The starting design was a nanobody of 116 residues, modelled against 5-enolpyruvylshikimate-3-phosphate synthase from Bacillales, possibly a single domain of the enzyme. All structures and binding effects described here were computed, and none was measured. Residues were numbered sequentially along each chain, without an antibody numbering scheme.

Target sequence: MSSADLKARSPWSTLNNVQSVSLSPPETHSIDGEISIPGSKSLTNRALILAALANGTSTLSGILKSDDSYWCIDALNRLGIKTEVEGDMITVHGNNAVWPNDNTDLYIGAAGTIARFLPGALAVAKKGSWVIEASNRMSERPVKPLIDALTEMGAAIDYLDKDGYFPLRITA

Starting design: EVQLVESGGGLVQAGGSLGLSCSASGLIFSEASMGWYRQAPGKQREFVARISKSGKPSYADTVKGRFTISRDNAKNTVYLQMNSLKPEDTAVYYCSSVSDYSGVYWGQGTLVTVSS

The binder lay across the target's strands, using its framework as well as its loops. Framework residues Tyr37, Arg45 and Phe47 met the target's Asn103–Asp105 segment, while CDR1 reached the target's Glu133 and Asn136. CDR2 extended from that glutamate to the target loop containing Leu160 and Asp161, and CDR3 covered Asp105–Tyr107, Arg78, Ser135 and Asn136 of the target. Each later design was made from, and compared with, the best one so far, termed the parent.

The first mutation, S96N, replaced a CDR3 serine that hydrogen-bonded to the target's Asp105. With S96N, the binder was expected to bind much less tightly. No reliable pose emerged, so the contacts of Asn96 were unknown. Asparagine can also donate hydrogen bonds, but it may have been too large beside an aspartate already approached by several binder residues. The parent was retained.

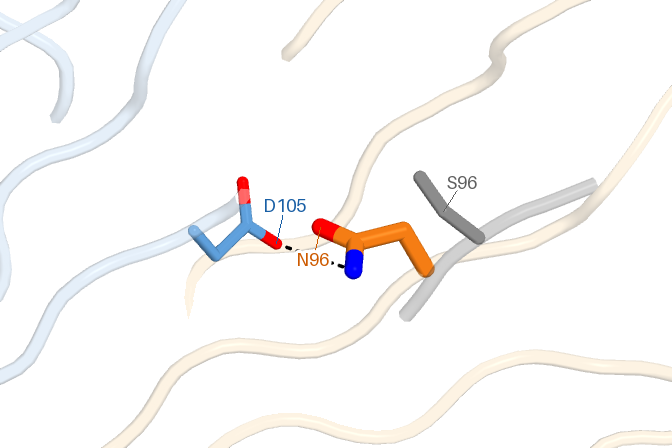
S96N is shown with the target's Asp105, with the old side chain gray, the new one orange and target residues blue, as in all close-ups. Throughout, dashed lines are the polar contacts of just the one model drawn; the text goes by what most predictions agree on, which may be fewer bonds.

R50K altered a CDR2 arginine that formed salt bridges with the target's Asp105 and Glu133 and packed against Val131 and Glu133. Predicted affinity for the R50K variant went up. Lys50 kept the salt bridges and the Val131 contact but no longer packed against Glu133. Elsewhere, the binder's Phe47 reached Val131, its Lys56 paired with Asp163, and its Asp100 gained a hydrogen bond to Asn136. Removing the bulky guanidinium group may have let the surfaces settle together. This design became the parent.

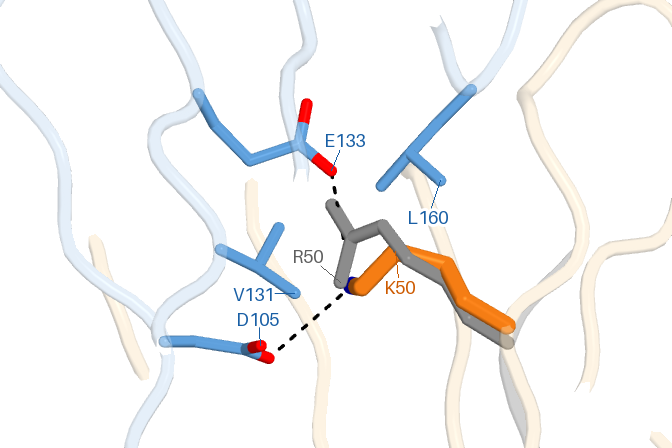
R50K is shown with the target's Asp105, Val131, Glu133 and Leu160.

In Y59H+D100Q, the outgoing CDR2 tyrosine had only grazed the target's Arg169. The outgoing CDR3 aspartate had hydrogen-bonded to the target's Tyr107 and Asn136 and packed against Ser135 and Asn136. Set against the parent, this variant was predicted to be a stronger binder. His59 made no persistent contact, while Gln100 rested against Tyr107, Ser135 and Asn136, keeping a hydrogen bond only to the Asn136 backbone. A longer, neutral side chain might have suited this uncharged polar patch, but neither mutation was tested alone, so neither could be credited. Both were carried forward.

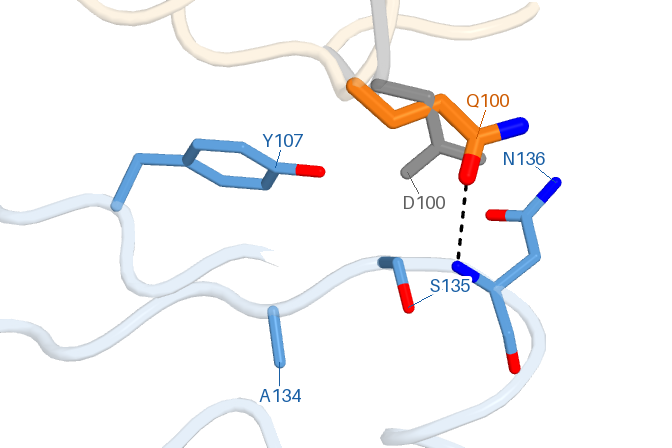
D100Q is shown with the target's Tyr107, Ala134, Ser135 and Asn136.

K50H exchanged the lysine that bridged the target's Asp105 and Glu133 and leaned on Val131. With K50H, the computed affinity of the binder for the target rose. His50 gave up the salt bridges, hydrogen-bonded to Glu133 and packed against Leu160 as well as Val131. The site mixed acidic and hydrophobic groups, and a compact ring with a polar edge probably served both better than a long, charged chain. The mutation was adopted.

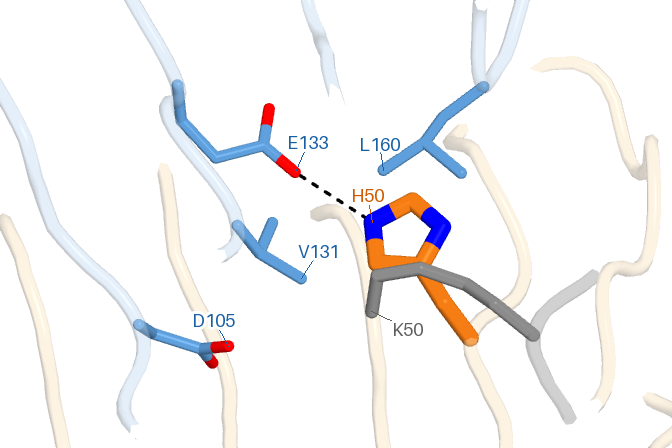
K50H is shown with the target's Asp105, Val131, Glu133 and Leu160.

Y101N changed a CDR3 tyrosine that had no lasting contact with the target. Here the mutation kept predicted binding steady. Asn101 did not engage the target either, which suggested that the aromatic ring had contributed little. The parent stayed in place.

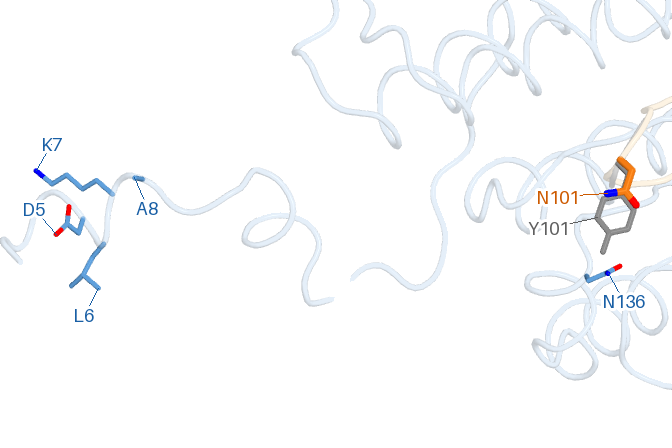
Y101N is shown with the target's Asp5, Leu6, Lys7, Ala8 and Asn136.

S33Y replaced the CDR1 serine that hydrogen-bonded to the target's Glu133. The binder with S33Y was predicted to bind far less avidly than the parent. The complex could not be modelled with confidence. Tyrosine retains a hydroxyl but holds it much farther from the backbone, and its ring probably found no room where the binder's His50 and Val98 also met Glu133. The mutation was discarded.

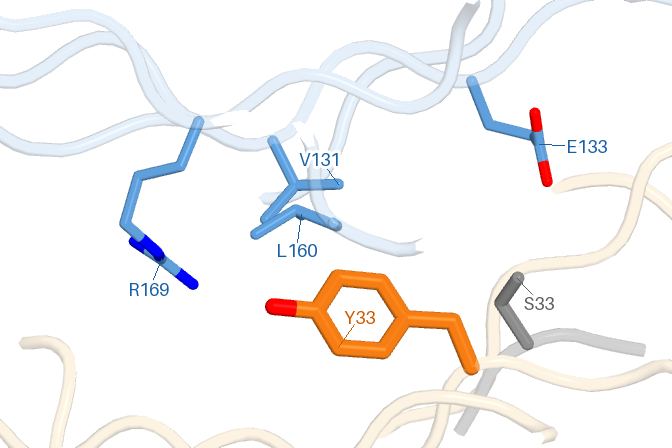
S33Y is shown with the target's Val131, Glu133, Leu160 and Arg169.

S52R altered a CDR2 serine that lay against the target's Asp161 and hydrogen-bonded to it. With S52R, the binder was expected to bind much more weakly. Again, no dependable pose was obtained. Although arginine complements aspartate in charge, the close approach to this loop probably left too little space for so long a side chain. Ser52 was kept.

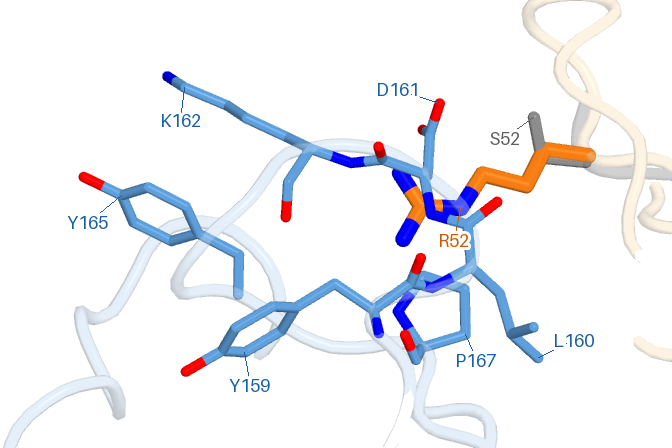
S52R, laid onto the parent's pose, is shown with the target's Tyr159, Leu160, Asp161, Lys162, Tyr165 and Pro167.

H50R+Q100D restored the starting residues at these positions. In the parent, His50 touched the target's Val131, Glu133 and Leu160, and Gln100 touched Tyr107, Ser135 and Asn136. Predicted affinity for this variant went down sharply. Arg50 recovered its salt bridges to Asp105 and Glu133 but lacked the Leu160 contact. Asp100 hydrogen-bonded to Tyr107 and packed against Ser135 without engaging Asn136, and the binder's Lys56 lost its bond to the Tyr159 backbone. The loss could not be apportioned between the mutations, although it agreed with the earlier preferences at position 50 and suggested that salt bridges could not make up for poorer fit. The parent was unchanged.

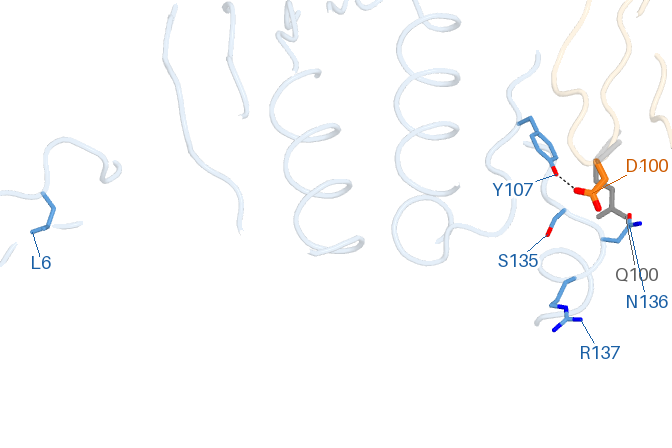
Q100D is shown with the target's Leu6, Tyr107, Ser135, Asn136 and Arg137.

K53S shortened a CDR2 lysine that hydrogen-bonded to the target's Asn136. Compared with the parent, the variant was modelled as a roughly equivalent binder. Ser53 had no stable contact, and the binder's Glu31 also lost its bond to Asn136, while its Lys56 gained packing against Leu160. These bonds to Asn136 appeared to be worth little, perhaps because water could replace them. The mutation was not adopted.

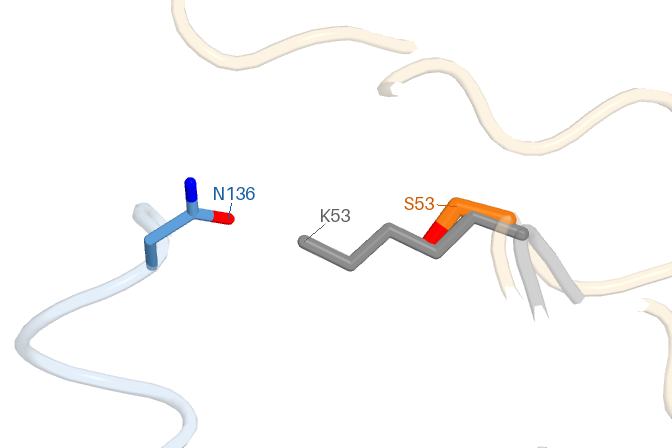
K53S is shown with the target's Asn136.

S99T added a methyl group to a CDR3 serine that only brushed the target's Tyr107. With S99T, the computed affinity stayed about where it was. Thr99 remained just as marginal, so the methyl apparently found nothing to pack against. The bond from the binder's Glu31 to Asn136 again disappeared without evident cost. The parent was retained.

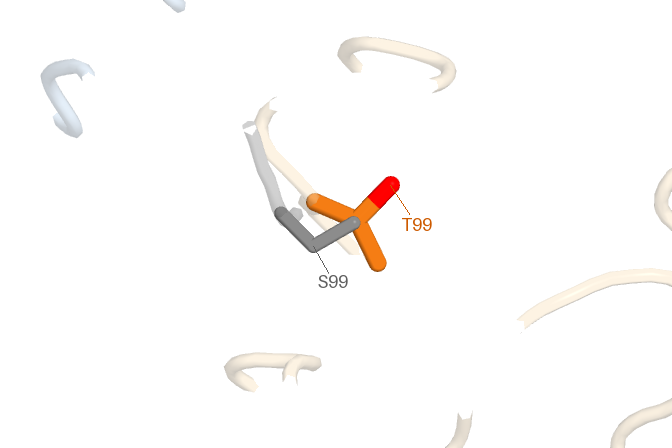
S99T is shown alone, as no target residue was close enough to draw.

G103Y placed an aromatic side chain on a CDR3 glycine that had scarcely reached the target's Tyr107. Here the mutation left predicted binding essentially level. Tyr103 packed against the target's Trp71 and Tyr107, so there was room for a ring, but the contacts did not explain why this brought no gain. Gly103 was kept.

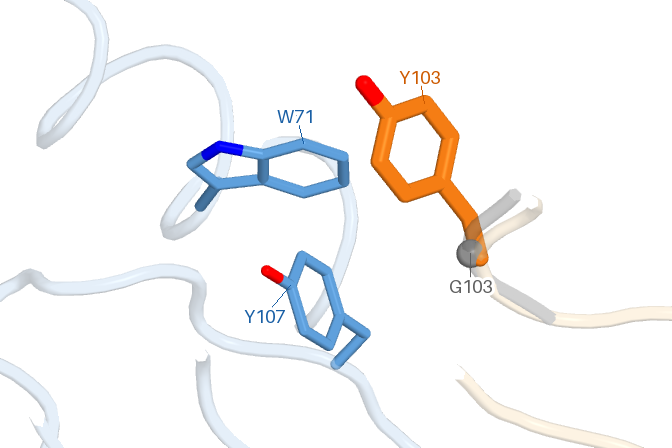
G103Y is shown with the target's Trp71 and Tyr107.

K56E reversed the charge of a CDR2 lysine that formed a salt bridge with the target's Asp163, packed against Asp161 and hydrogen-bonded to the backbone of Tyr159 and Asp161. The binder with K56E was expected to bind about as avidly as the parent. Glu56 retained only the packing against Asp161. Such tolerance beside an acidic loop suggested that the lysine's polar contacts were exposed to solvent and gave little net benefit. The design was not taken further.

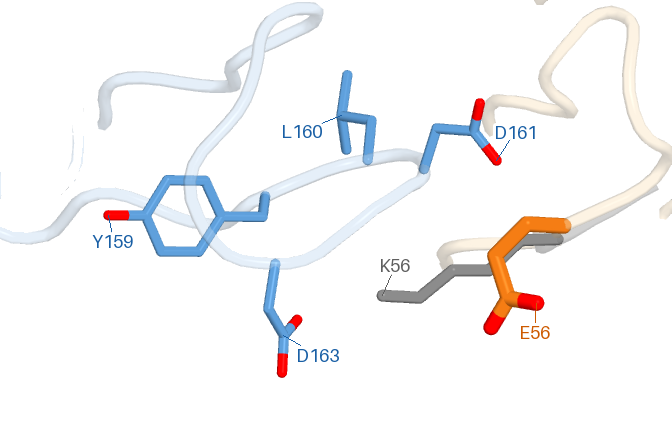
K56E is shown with the target's Tyr159, Leu160, Asp161 and Asp163.

Y101S returned to the CDR3 tyrosine that lacked a stable target contact. With Y101S, the binder was predicted to bind about as tightly as before. Ser101 likewise stayed clear of the target, consistent with a position outside the interface. Hydrogen bonds from the binder's Glu31 to Asn136 and from its Arg45 to Thr104 were lost with no clear effect. The parent stood.

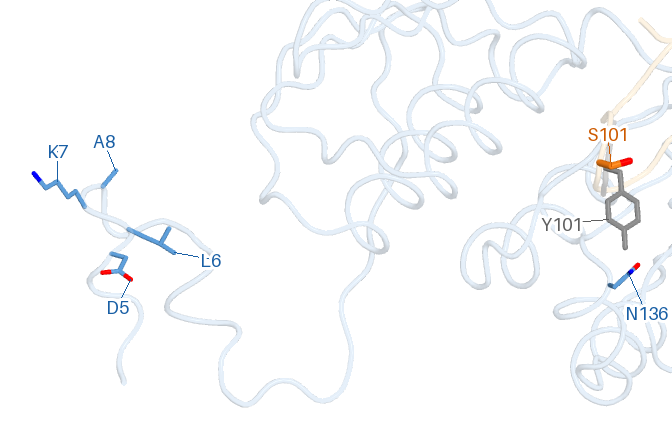
Y101S is shown with the target's Asp5, Leu6, Lys7, Ala8 and Asn136.

V104R replaced a CDR3 valine that nestled against the target's Arg78, Asp105 and Leu106. Predicted affinity for the V104R variant dropped steeply. Arg104 gained a salt bridge to Asp105 and a hydrogen bond to Thr104, but lost the Leu106 contact and brought its positive charge near Arg78. The binder's Tyr37 also lost its packing against Asn103 and its bonds to the backbone of Thr104 and Asp105. Charge repulsion and disruption of the framework contacts probably outweighed the new interactions. The mutation was rejected.

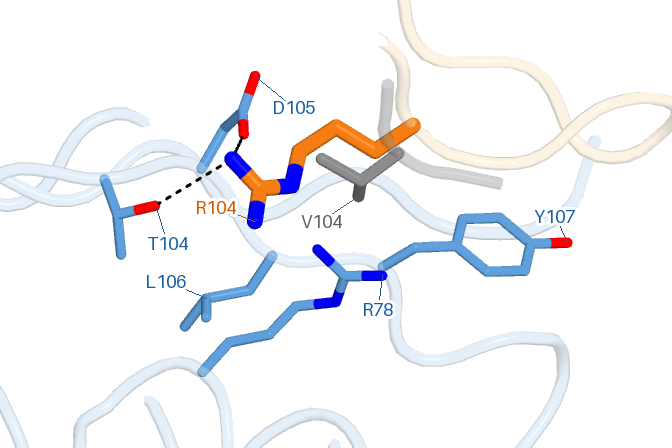
V104R is shown with the target's Arg78, Thr104, Asp105, Leu106 and Tyr107.

K53R+Y101I combined changes to the lysine that hydrogen-bonded to the target's Asn136 and the tyrosine that made no regular contact. Set against the parent, this variant was predicted to be a comparable binder. Arg53 preserved the bond to Asn136 and Ile101 remained unengaged, in keeping with the tolerance already seen at each position. Neither mutation was carried forward.

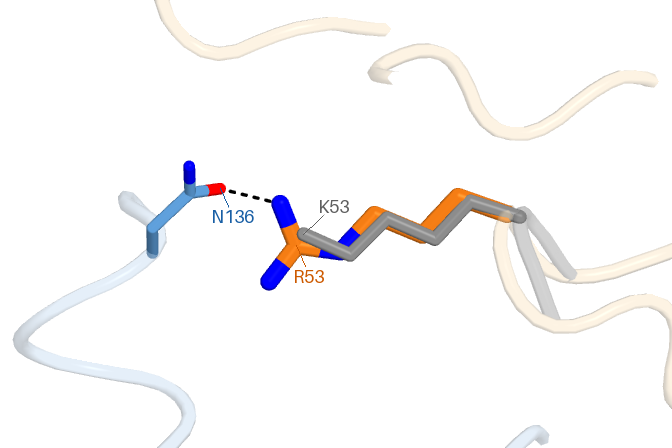
K53R is shown with the target's Asn136.

The best design overall was therefore R50H+Y59H+D100Q relative to the start. It had a confidently modelled interface and was predicted to bind far more strongly than the starting design.

Final design: EVQLVESGGGLVQAGGSLGLSCSASGLIFSEASMGWYRQAPGKQREFVAHISKSGKPSHADTVKGRFTISRDNAKNTVYLQMNSLKPEDTAVYYCSSVSQYSGVYWGQGTLVTVSS

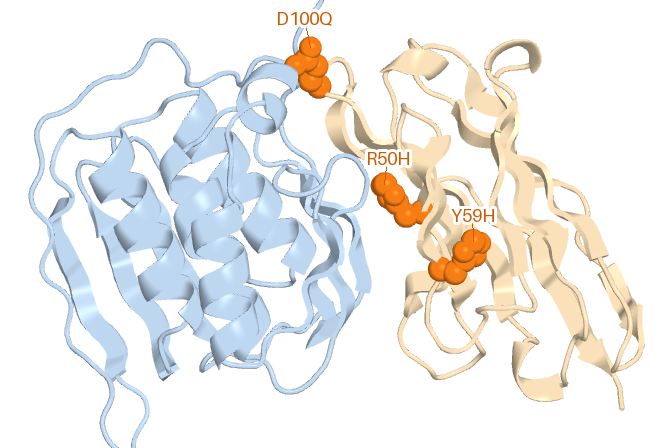
The final complex is shown with the target pale blue, the binder pale orange and the side chains that differ from the start as orange spheres.

Taken together, the predictions favored close fit over added charge. At binder position 50, histidine was preferred to lysine and lysine to arginine, with the ring touching the target's Val131 and Leu160 while bonding to Glu133. The small serines at binder positions 33, 52 and 96 suited the target's Glu133, Asp161 and Asp105, respectively, and the larger replacement tried at each was strongly disfavored. Binder position 104 favored a compact hydrophobic residue against the target's Leu106, and a positive charge there, beside Arg78, was to be avoided. Neutral Gln100 accompanied the better designs, although its effect was never isolated. The binder's Tyr37, Arg45, Phe47 and Val98 lined the target's strands in the final model but were not varied. Binder positions 53, 56, 99, 101 and 103 accepted the substitutions tried, with no clear predicted gain or loss.